The target is LpqN, a lipoprotein from Actinomycetes, or possibly one domain of it. Its binding site is a face of β-strands bordered by a helix and several loops, with hydrophobic patches lying among polar and charged side chains.

The target's sequence is: MAKSVEYPSAKFPGPPRITIEVPDDWETLTVPGVQVAVAEPRVEGQFRANVVVTVQRFGADFTLEAARAGLDQRKAALPELEELGTGEIEVEGTTWIASEYGYTQPGRPTVVQAARYAVMDRGGVATDVLEVVGSCGAESADDQIETVRTIQDSVSVQLD

The binder is a 64-residue miniprotein with two helices, and it starts as: VELTDEQFDQFFDLGLRNQAANAYIQGEDGPLGRKEAEKVAEEFRKRAEPVRERRRARQAAARQ

All structures and binding outcomes here are computed predictions, and none comes from an experiment. Each round mutates the reference, meaning the best design so far, and is compared with it.

What does Asn22Leu do in the binder's first helix, where the asparagine hydrogen-bonds to the target's Asn50 and Ser135? Predicted binding is about the same, so the starting design remains the reference. Leucine only grazes those residues, which suggests that the two hydrogen bonds bring little net benefit.

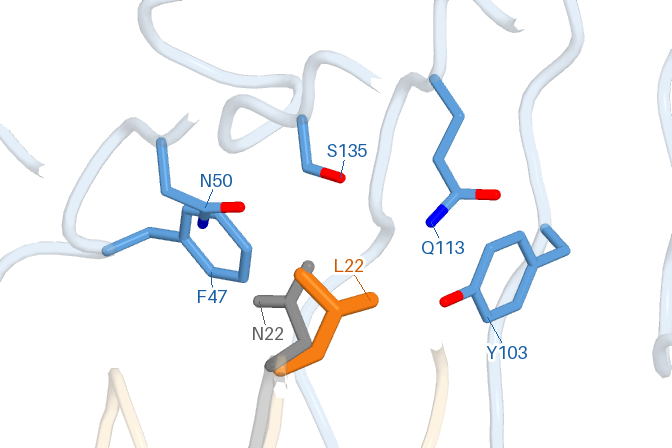
Asn22Leu, with the old side chain in gray, the new one in orange, and target residues including Asn50 and Ser135 in blue. Only one of the repeated predictions is pictured each time, with dashes for its possible hydrogen bonds; only those that persist from model to model count as bonds in the text.

How about Asn18Asp, one turn earlier, where the binder hydrogen-bonds to the target's Arg74 and Gln113 and rests on Val133? The expected strength hardly moves, and the mutation is dropped. Aspartate keeps these partners and forms a salt bridge with Arg74, but the cost of stripping water from a charge may cancel that gain.

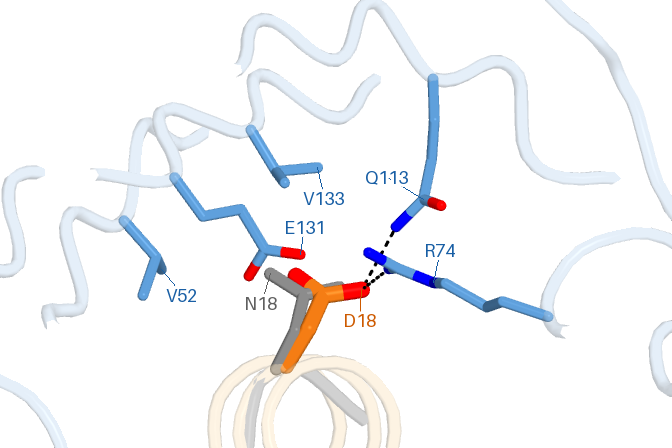
Asn18Asp beside the target's Arg74, Gln113 and Val133.

What happens with Gly15Ala and Ala21Pro together in the first helix, where the glycine skims the target's Arg74 and Glu131 and the alanine sits on Val52? This design is expected to be a far weaker binder and is set aside. The new alanine meets Arg74 and the proline adds the target's Val31 and Val34, but the binder's Gln10 and Arg17 each lose a hydrogen bond. Proline lacks the backbone NH that a helix relies on, making it the likelier cause, though neither mutation is tested alone.

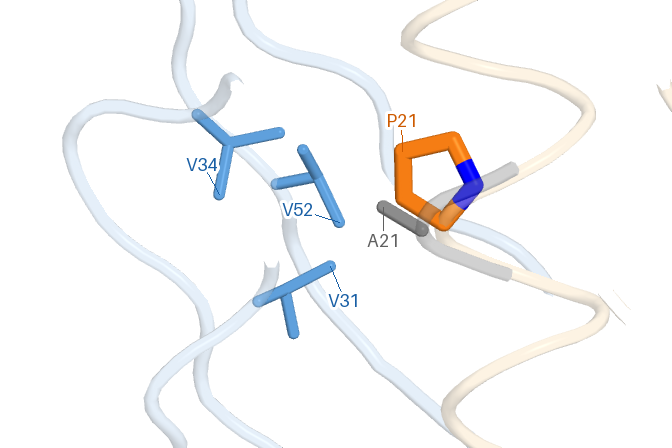
Ala21Pro with the target's Val31, Val34 and Val52.

What if both binder asparagines change at once, as Asn18Thr and Asn22Val? The first hydrogen-bonds to the target's Arg74 and Gln113, the second to Asn50 and Ser135. The result is expected to be a stronger binder and becomes the reference. Threonine lies against the target's Val52 and Val133 and hydrogen-bonds to Glu131, while valine rests on Ser135. Short, branched side chains may fit these strands well, but the credit belongs to the pair.

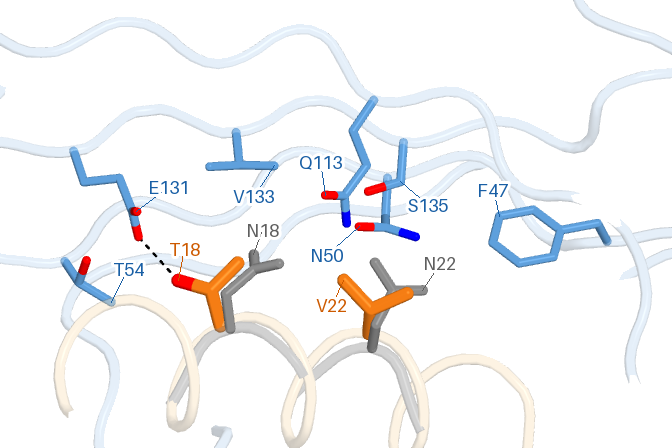
Asn18Thr and Asn22Val among the target's Asn50, Glu131, Val133 and Ser135.

How does the design respond to Leu3Met with Glu43Ile? The binder's Leu3, in its opening loop, touches the target's Ala66 and Ala69, while its Glu43, in the second helix, hydrogen-bonds to the target's Gln105 and forms a salt bridge with Arg108. A weaker binder is expected, so neither mutation stays. Methionine trades Ala69 for the target's Phe62, and isoleucine gives up both polar links. The lost salt bridge is a plausible cause, though the methionine may contribute.

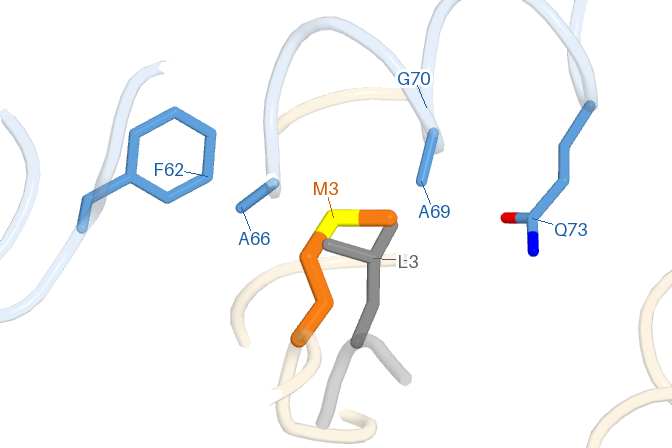
Leu3Met near the target's Phe62, Ala66 and Ala69.

What comes of Gly27Lys, in the loop between the binder's helices, where the glycine backbone hydrogen-bonds to the target's Arg42? The mutant is expected to be a stronger binder, and it takes over as the reference. Lysine makes only glancing contact with Arg42, and the binder's distant Phe44 picks up the target's Pro79. These contacts do not readily explain the gain.

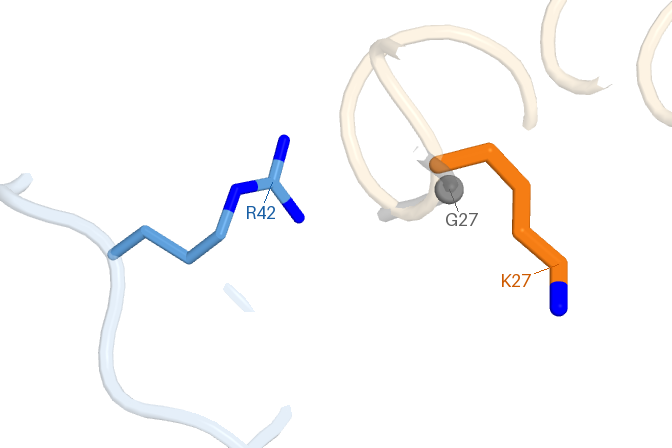
Gly27Lys next to the target's Arg42.

What does a hydroxyl do in Phe44Tyr, on a second-helix ring that lies against the target's Leu78, Pro79, Tyr103 and Gln105? Expected binding stays level, and phenylalanine is retained. Tyrosine hydrogen-bonds to the backbone of the target's Arg74 and touches Ala77 and Leu78, apparently exchanging one set of contacts for another of similar worth.

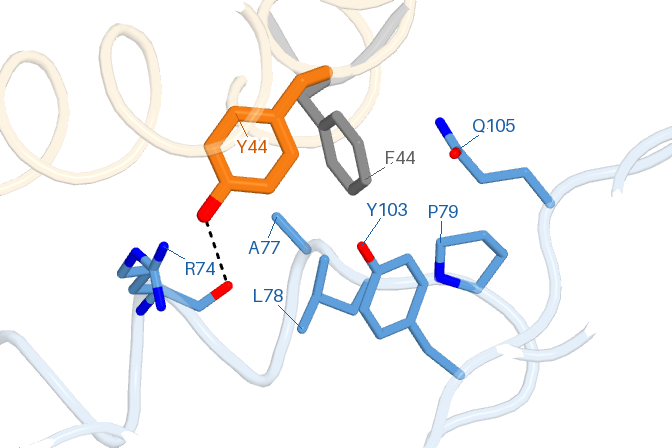
Phe44Tyr with the target's Arg74, Ala77, Leu78 and Pro79.

Where do Tyr24Leu and Glu28Gln lead, given that the first-helix tyrosine leans on the target's Val31 and the loop glutamate just reaches Arg42? They give what is expected to be a weaker binder, and both are discarded. Leucine still meets Val31, but glutamine finds no lasting partner, and the binder's Val22 loses the target's Phe47 and Ser135. Either the broad ring or the negative charge near Arg42 may help seat this end of the helix.

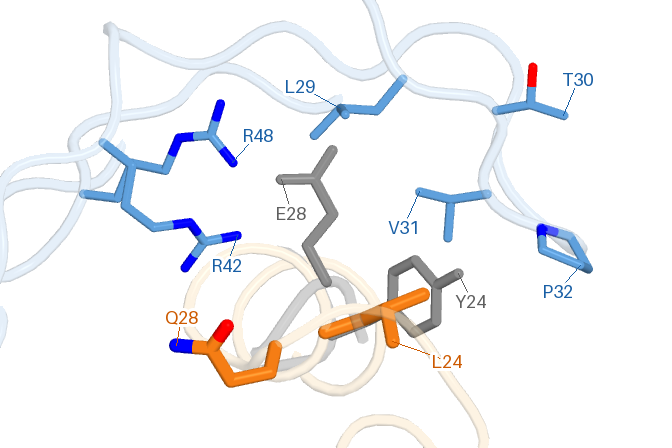
Tyr24Leu and Glu28Gln near the target's Val31, Pro32 and Arg42.

How does a smaller, more polar ring fare in Phe44His, replacing the one that touches the target's Leu78, Pro79, Tyr103 and Gln105? The design is expected to bind about equally well, leaving the reference unchanged. Histidine keeps only Gln105, so the phenylalanine's wider contacts probably count for little.

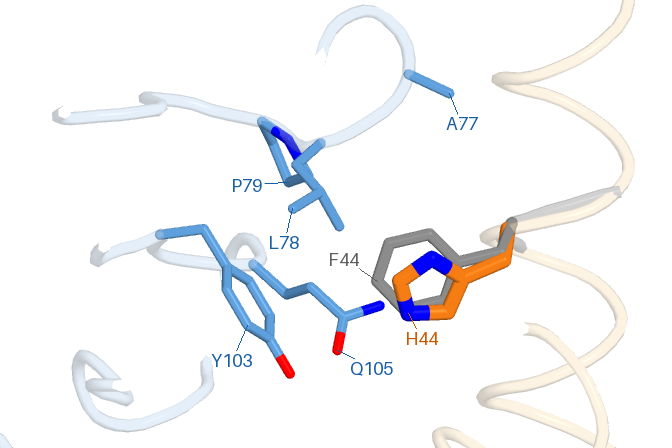
Phe44His beside the target's Leu78, Pro79, Tyr103 and Gln105.

What follows from Leu3Gly plus Gln10Asp, when the leucine covers the target's Ala66 and Ala69 and the first-helix glutamine touches Phe58? The pair is expected to make a weaker binder and is not kept. Aspartate holds on to Phe58, whereas glycine scarcely reaches Ala66. Losing leucine's hydrophobic contact is a reasonable explanation, although the new charge cannot be ruled out.

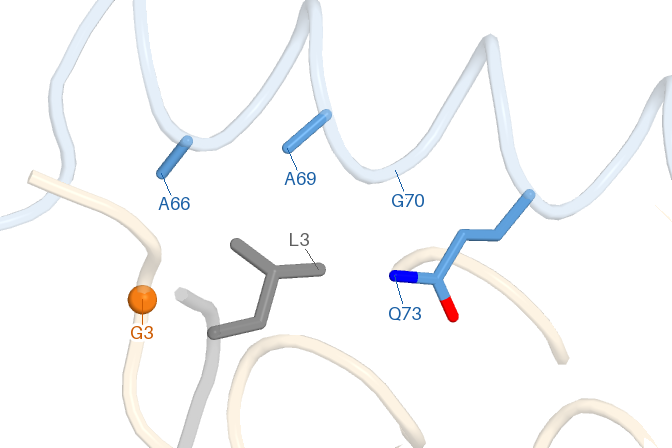
Leu3Gly with the target's Ala66, Ala69 and Gly70.

What is the effect of Phe11Val with Gly30Pro? The binder's Phe11 reaches from the first helix to the target's Phe58, Phe62, Ala67, Gly70, Leu71, Arg74 and Tyr117, while the binder's Gly30, at the start of the second helix, has no regular target partner. This combination is expected to be a stronger binder and is the new reference. Valine keeps Phe58, Phe62 and Gly70, and its backbone hydrogen-bonds to Arg74; proline stays off the interface. Proline often suits the start of a helix, where its missing NH costs little, so it may steady the fold, or valine may ease crowding. The two effects cannot be separated here.

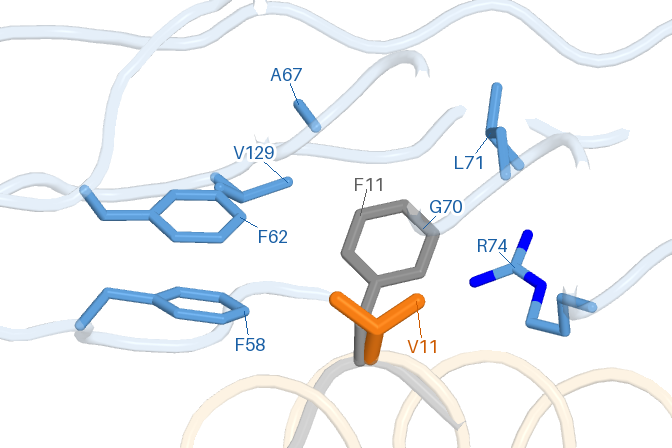
Phe11Val among the target's Phe58, Phe62, Gly70 and Arg74.

What about Phe12Leu together with Phe44Tyr, now that both binder rings touch the target's Arg74 and the first also meets Gln73? No clear difference in binding is predicted, and the reference stands. Leucine only brushes Arg74, while tyrosine again bonds to that residue's backbone and lies on the target's Ala77 and Leu78. Since the tyrosine alone makes little difference in an earlier round, binder position 12 probably tolerates losing its ring.

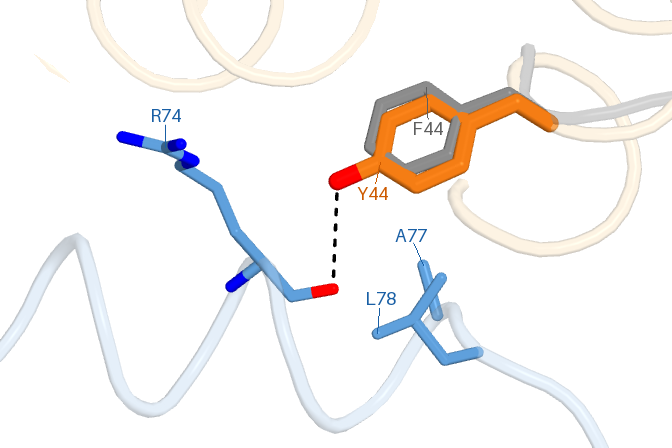
Phe44Tyr alongside the target's Arg74, Ala77 and Leu78.

How do Leu3Asn and Glu36Trp play out, with the leucine now against the target's Ala66 and Gly70 and the second-helix glutamate in a salt bridge with Arg108? The expectation is a weaker binder, so both are left behind. Asparagine keeps Ala66 and hydrogen-bonds to the target's Gln73, and tryptophan lies against Arg108 without pairing with its charge. A polar group on a nonpolar patch, the missing salt bridge, or both could be responsible.

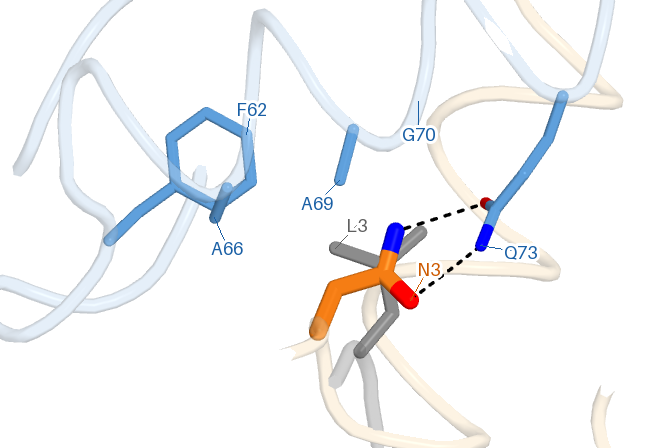
Leu3Asn near the target's Ala66, Gly70 and Gln73.

What does Gln7Arg bring early in the first helix, where glutamine rests on the target's Phe62? It is expected to yield a weaker binder, and glutamine stays. Arginine keeps Phe62 and adds a salt bridge to the target's Asp61, yet the binder's Val1 and Leu3 each lose a contact, and its Gln10 loses a hydrogen bond to the backbone of the target's Arg57. Making room for the longer side chain may cost more than the charge pair returns.

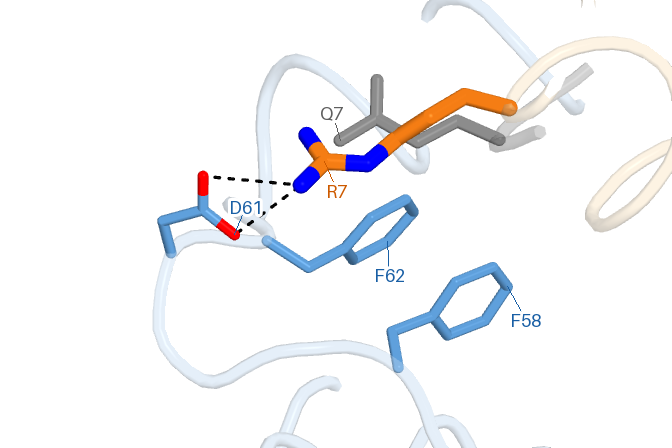
Gln7Arg with the target's Phe58, Asp61 and Phe62.

What happens in the connecting loop with Lys27Leu, given that in the current reference the lysine's backbone hydrogen-bonds to the target's Arg42? A far weaker binder is expected, so lysine remains. Leucine makes the same backbone bond, and the contacts offer no explanation. With lysine favored over both glycine and leucine, the loop may prefer a charged, water-friendly side chain.

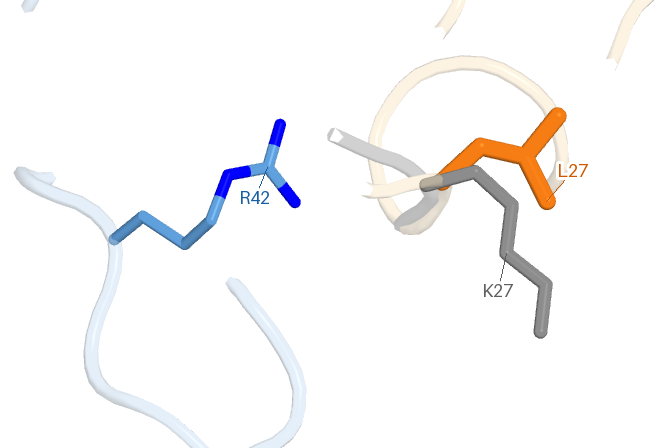
Lys27Leu beside the target's Arg42.

How does Gln10Ser turn out, shortening a side chain that touches the target's Phe58 and hydrogen-bonds to the backbone of Arg57? Predicted binding is essentially unchanged, and the reference is kept. Serine gives up that bond but contacts the target's Gln56 and Phe58, which suggests the bond is dispensable.

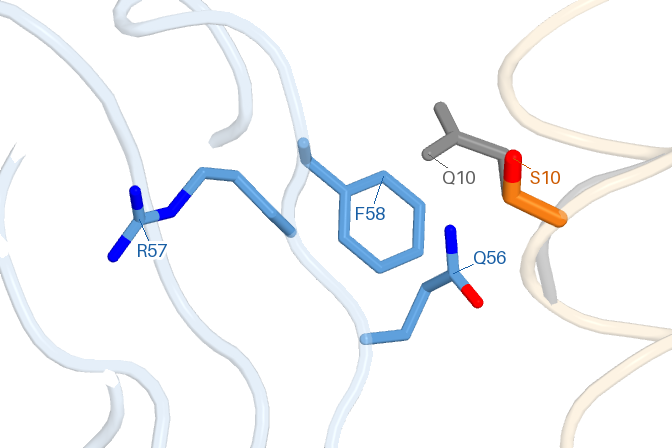
Gln10Ser with the target's Gln56, Arg57 and Phe58.

The best design overall carries Phe11Val, Asn18Thr, Asn22Val, Gly27Lys and Gly30Pro, and it is expected to be a far stronger binder than the starting design.

Its sequence is: VELTDEQFDQVFDLGLRTQAAVAYIQKEDPPLGRKEAEKVAEEFRKRAEPVRERRRARQAAARQ

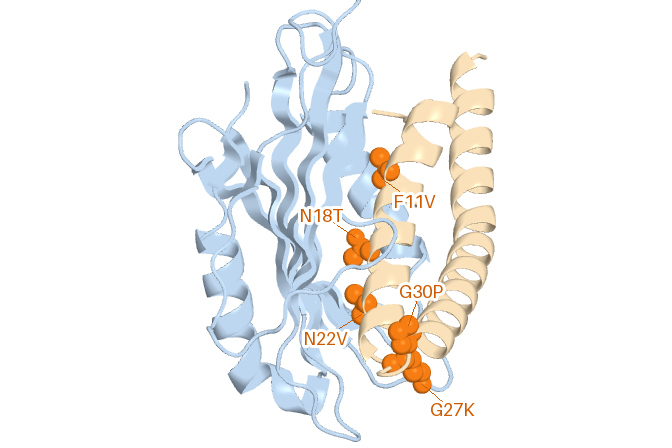
The whole final complex, with the target in pale blue, the binder in pale orange, and the side chains that differ from the start as orange spheres.

Against this target, the predictions favor a binder whose first helix runs unbroken across the strands. Threonine at binder position 18 and valine at 22 are favored as a pair over the target's Val133 and Ser135. Valine at 11 suffices beside the target's Phe58 and Phe62, at least with proline at 30. The binder's Arg17, Gln19, Ile25 and Gln26 supply much of the remaining modelled interface, though no round tests them.

Around that helix, the predictions favor glutamine at binder position 7 and lysine at 27. On the less certain evidence of paired mutations, they also favor keeping leucine at 3, tyrosine at 24, glutamate at 28 near the target's Arg42, and glutamates at 36 and 43 facing its Arg108. Binder positions 10, 12 and 44 appear more forgiving. The changes to avoid are leucine at 27, arginine at 7 despite its new salt bridge, and probably proline within the first helix.